The binder covered a largely helical surface of D-fructose-6-phosphate amidotransferase from Alphaproteobacteria, where a cluster of acidic side chains lay beside a helix rich in alanine and other nonpolar residues. All structures and outcomes described here were predicted by computation, and none was measured.

Target sequence: MTMKPGYLLLDTVIDDPEGYEDYKAQVVPIVESFGGEYLIRGGDMTVEQDELWQPNRIVLLRFPSVAQAQAFLNSEAYAPIKAVRLANSRATAMVIEGL

Starting minibinder, 90 residues: NEEERYRLSEAEIEHLRRMYEAEGLPFDENDPELRRKYAIFLRRLEARARSGGISAAELKGPEGMPELSIQTAGFVRWFHRRKQRRAAAQ

The binder met this surface mainly through helices 3 and 5. Each variant was made from, and compared with, the best design up to that point, termed the template.

The W78E/R82N variant showed far poorer predicted binding. In the template's helix 5, Trp78 lay against target Gly19, Asp22, Val84 and Asn88 and hydrogen-bonded to Asp22, while Arg82 paired with target Asp16. The variant could not be placed reliably. Exchanging a broad ring for a carboxylate beside acidic residues, while removing a positive charge, probably cost both packing and attraction.

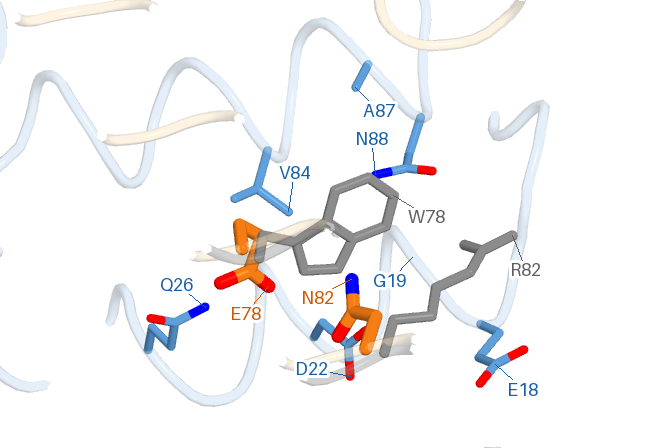
W78E and R82N overlaid on the template's pose near target Asp22, Val84 and Asn88, with old side chains gray, new ones orange and target residues blue. These views use one predicted model apiece and draw its polar contacts as dashes; only those that persist from model to model count as bonds in the text.

The A57L/I70M/R82H variant was expected to associate less readily than the template. In helix 5, Ile70 had rested on target Glu76 and Pro80, whereas methionine kept only Glu76. His82, shorter than arginine and mostly neutral, lost the salt bridge to target Asp16, and Leu57 in helix 4 lacked even alanine's marginal contacts. These effects could not be separated.

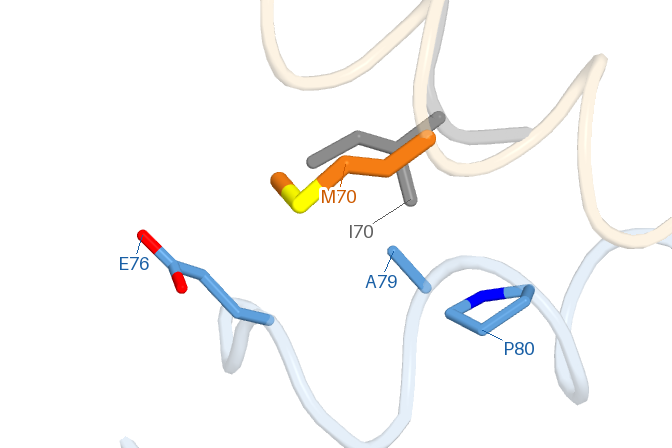
I70M beside target Glu76, Ala79 and Pro80.

The model suggested that K37T with I70V left affinity far lower than before. Lys37 in helix 3 had formed a salt bridge with target Asp16 and hydrogen bonds to Asn88 and the Ala87 backbone; threonine only grazed Ala87. Binder Val70 still found nonpolar contact, on target Ala79 and Pro80, so losing the long cation seemed the likelier cause.

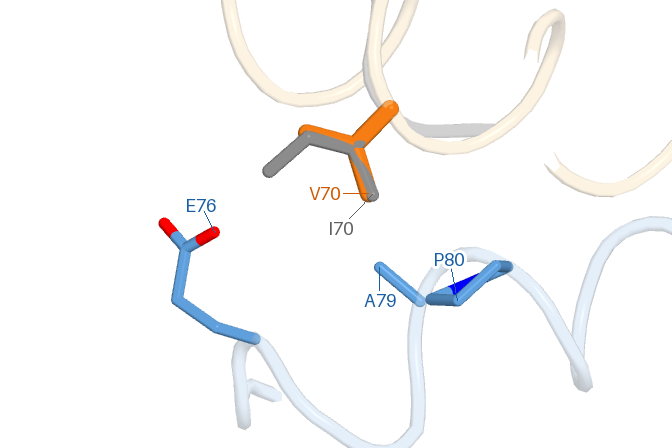
I70V with target Glu76, Ala79 and Pro80.

Bearing the R44Y and I70W substitutions, the binder was predicted to bind less strongly. Arg44 in helix 3 had paired with target Asp15 and donated hydrogen bonds to the backbone of Leu86 and Ser89. Tyrosine retained only packing against Leu86, and binder Trp70 touched target Glu76 but not Pro80. An uncharged ring was presumably a poor replacement for the guanidinium group at position 44.

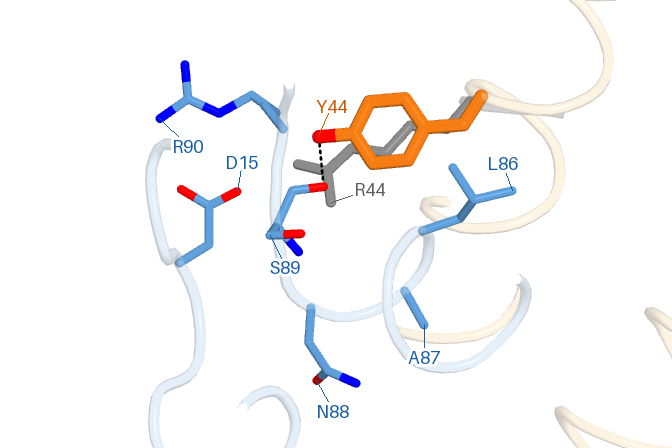
R44Y among target Asp15, Leu86, Ser89 and Arg90.

According to the prediction, S55F with I70Y made the binder neither appreciably better nor worse at holding the target, and the template was retained. Binder loop residue 55 lost its contact with target Asn74. Tyr70 gave up target Pro80 but added a hydrogen bond to Glu76. Either the lost contacts mattered little or the new bond offset them.

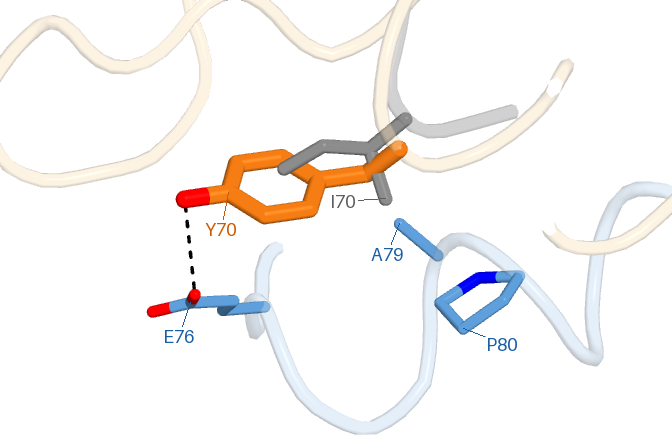
I70Y next to target Glu76, Ala79 and Pro80.

Q71R with F75Y greatly weakened predicted binding. Both helix 5 positions kept their partners, residue 71 against target Ala79 and residue 75 against target Ala87, so the contacts did not explain the result. A new charge and a new hydroxyl may have been costly to shield from water on this nonpolar face.

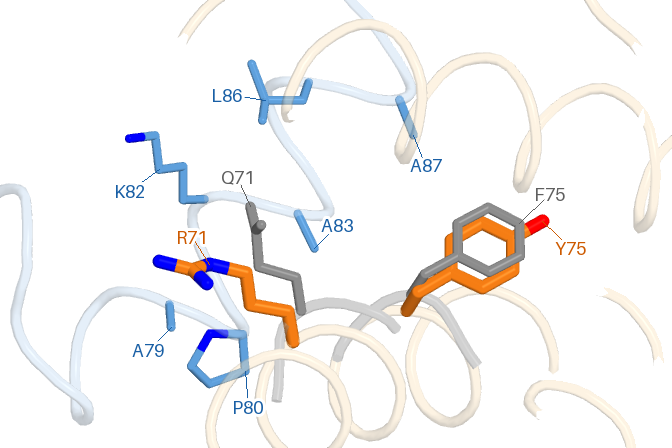
Q71R and F75Y along target Ala79, Ala83 and Ala87.

The K37H/R44V/R48Y variant showed far poorer computed binding and had no dependable bound arrangement. In helix 3, Lys37 and Arg44 had reached target Asp16 and Asp15, respectively, while Arg48 lay on target Leu86 near the similarly charged Lys82. Any relief of that repulsion was probably outweighed by losing the reach and charge of residues 37 and 44.

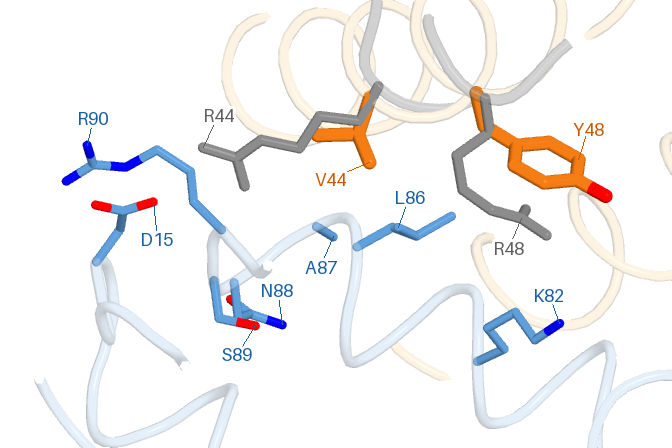
R44V and R48Y overlaid on the template's pose near target Asp15, Lys82 and Leu86.

The K37R/G52R variant was expected to associate more readily, and it became the template. Arg37 reproduced lysine's interactions with target Asp16, Ala87 and Asn88, as another long cation might. Arg52, further along helix 3, brushed target Asn74 where glycine had made no lasting contact, and binder Phe41 lost its contact with target Leu86. These small differences did not clearly account for the gain.

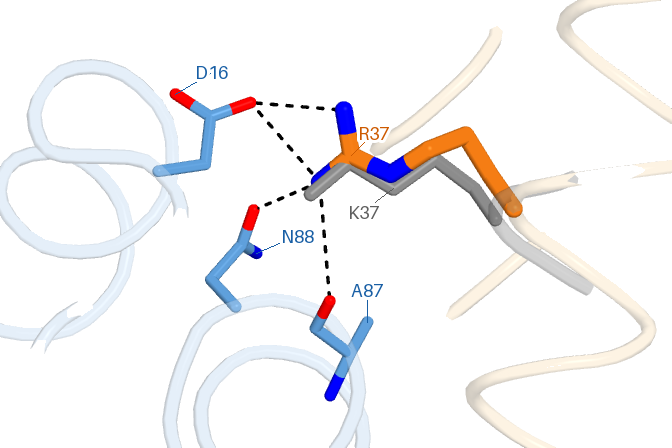
K37R facing target Asp16, Ala87 and Asn88.

The model suggested that I70F with R85K left affinity much lower. Arg85 in helix 5 had bridged target Glu18 and Asp22, whereas lysine reached only Asp22. Binder Phe70 lost target Pro80, although binder Phe41, Pro62 and Gln71 gained packing elsewhere. Because Tyr70 had left Pro80 without evident penalty, the lost salt bridge or phenylalanine's inability to hydrogen-bond to target Glu76 seemed more plausible causes.

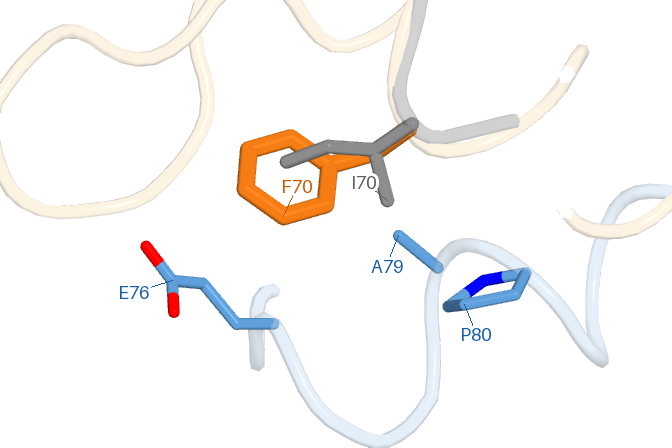
I70F beside target Glu76, Ala79 and Pro80.

Bearing F41M, R44M and Q71V, the binder was predicted to bind far less strongly, and its position on the target became uncertain. Binder Phe41 had covered target Ala83 and Ala87, and Gln71 had rested on target Ala79. Methionine at 44 could supply neither arginine's salt bridge nor its hydrogen bonds to the target backbone, though altered packing over the alanines may also have contributed.

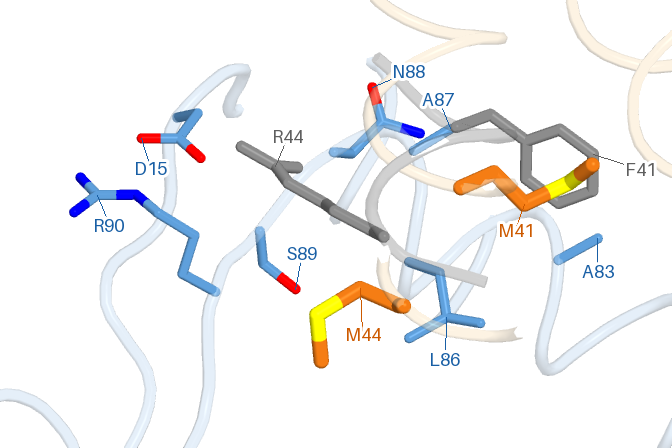
R44M and F41M near target Asp15, Ala83, Leu86 and Ala87.

According to the prediction, R37T with R85H made the binder much worse at holding the target. No trustworthy complex emerged. The substitutions removed the cations that had paired with target Asp16, from position 37, and with target Glu18 and Asp22, from position 85. As in earlier variants, the acidic cluster appeared to favor long, positively charged partners at these positions.

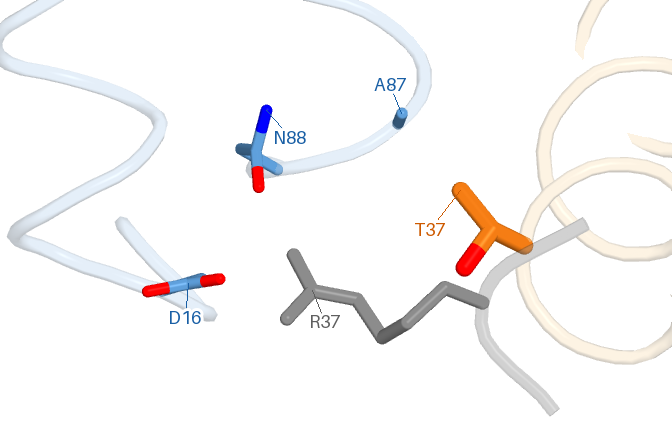
R37T with target Asp16, Ala87 and Asn88.

Q71M, G74Y and R82K together sharply weakened predicted binding, leaving the bound geometry unresolved. In the template's helix 5, Gln71 touched target Ala79, Arg82 paired with target Asp16, and Gly74 lay just within reach of target Pro80 and Val84. A tyrosine ring may not have fitted where glycine let the helices approach, but that substitution was not tested alone.

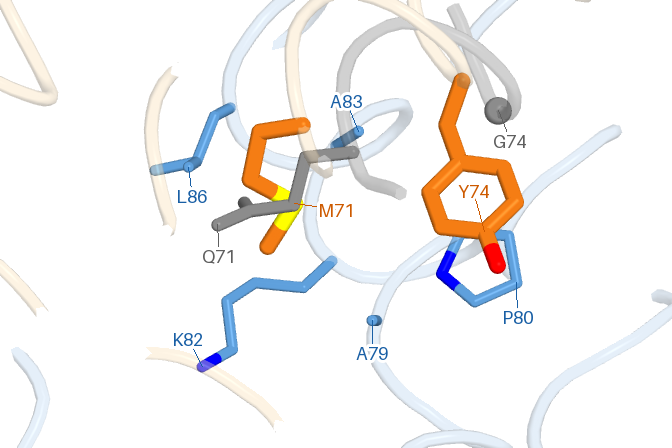
Q71M and G74Y opposite target Ala79, Pro80 and Ala83.

The R48D/P66R variant showed better predicted binding and was carried forward as the template. In helix 3, Asp48 turned a like-charge encounter with target Lys82 into a salt bridge. In helix 5, Arg66 paired with target Glu76, where proline had made no persistent contact. Either charge match could have supplied the gain, which came even though binder Arg52 now lay near Lys82. Binder Phe41 and Arg44 also gained packing on target Leu86 and Arg90, respectively.

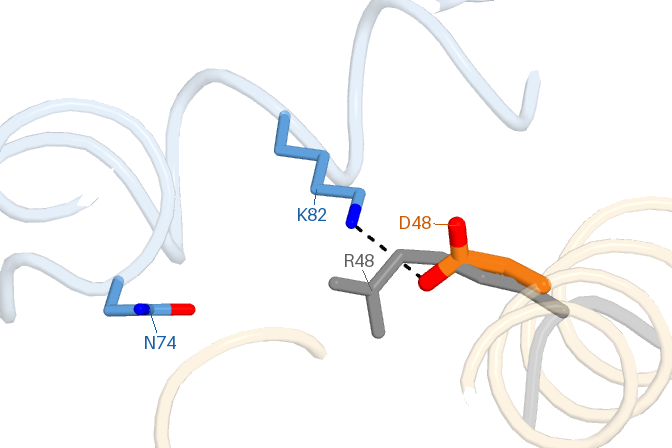
R48D near target Asn74 and Lys82.

The R82K/R86N variant was expected to associate about as readily as the template, which stayed in place. The helix 5 arginines had formed salt bridges with target Asp16 and Glu18, respectively, and their replacements made only glancing contact. Those bridges were perhaps dispensable because binder Arg37 and Arg85 served the same acids. Arg37 also gained packing on target Ala87.

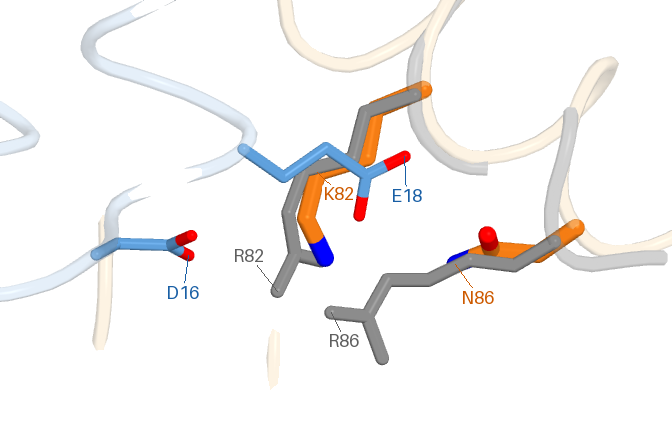
R82K and R86N beside target Asp16 and Glu18.

The model suggested that R44E with R52E left affinity far lower, with no well-defined complex. Glu52 might have eased the repulsion between binder Arg52 and target Lys82. Glu44, however, put a negative charge where arginine had paired with target Asp15, and it could not donate hydrogen bonds to the backbone of Leu86 and Ser89. That loss probably dominated.

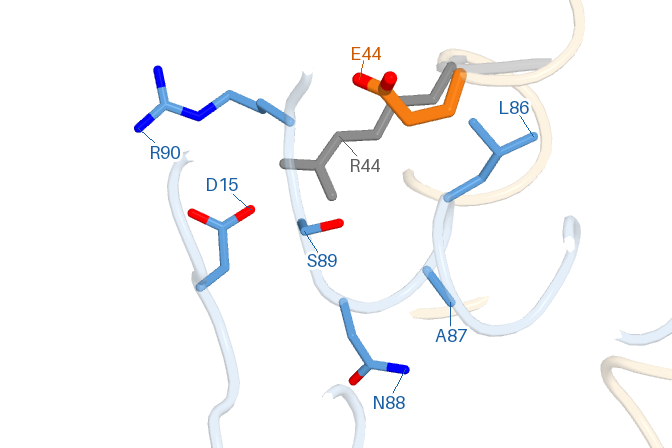
R44E overlaid on the template's pose near target Asp15, Leu86, Ser89 and Arg90.

Bearing R37K, L45F and L68F, the binder was predicted to bind more strongly and became the template. Lys37 kept the links to target Asp16 and Asn88, and both packed against Ala87 and hydrogen-bonded to its backbone. Phe45 in helix 3 only skimmed target Leu86, and Phe68 in helix 5 had no stable partner on the target, just like the leucines they replaced. Among other shifts, binder Ile40 took over from Phe41 on target Ala87. The contacts did not establish which substitution was responsible.

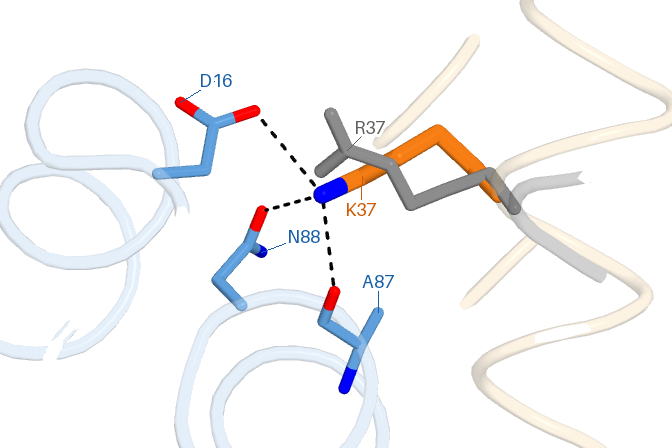
R37K facing target Asp16, Ala87 and Asn88.

This variant was the best overall, with a confidently modelled interface and far better predicted binding than the start. It carried L45F, R48D, G52R, P66R and L68F, position 37 having returned to lysine.

Final sequence: NEEERYRLSEAEIEHLRRMYEAEGLPFDENDPELRRKYAIFLRRFEADARSRGISAAELKGPEGMREFSIQTAGFVRWFHRRKQRRAAAQ

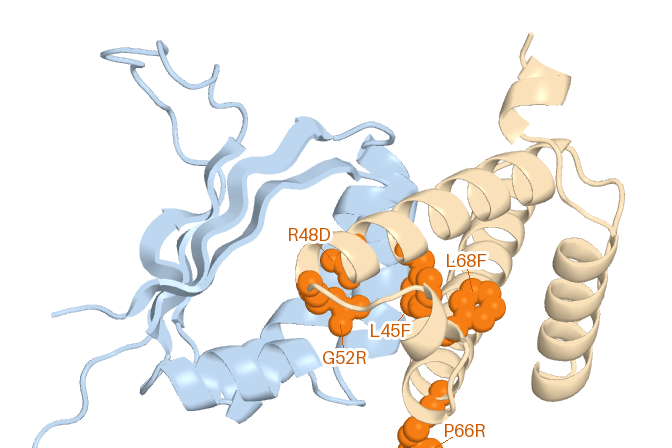
The final complex, with the target pale blue, the binder pale orange and side chains that differ from the start as orange spheres.

Overall, the predictions favored long cations facing the target's acidic cluster: lysine or arginine at binder position 37 for Asp16, arginine at 44 for Asp15 and the nearby backbone, and arginine at 85 for Glu18 and Asp22. The salt bridges from binder positions 82 and 86 appeared less important. Elsewhere, they favored aspartate at 48 opposite target Lys82 together with arginine at 66 opposite target Glu76. Over the target's nonpolar helix, the preferred designs kept binder Phe41, Phe75 and Trp78 as aromatic cover, along with Ile70, neutral Gln71 and small Gly74; tyrosine also appeared acceptable at 70.

Because substitutions always came in combination, the cautions remained inferences. The predictions argued against shortening or neutralizing binder residues 37, 44 and 85, placing acids at 44 or 78, adding bulk at 74, and making 71 and 75 more polar where they met the target's alanines.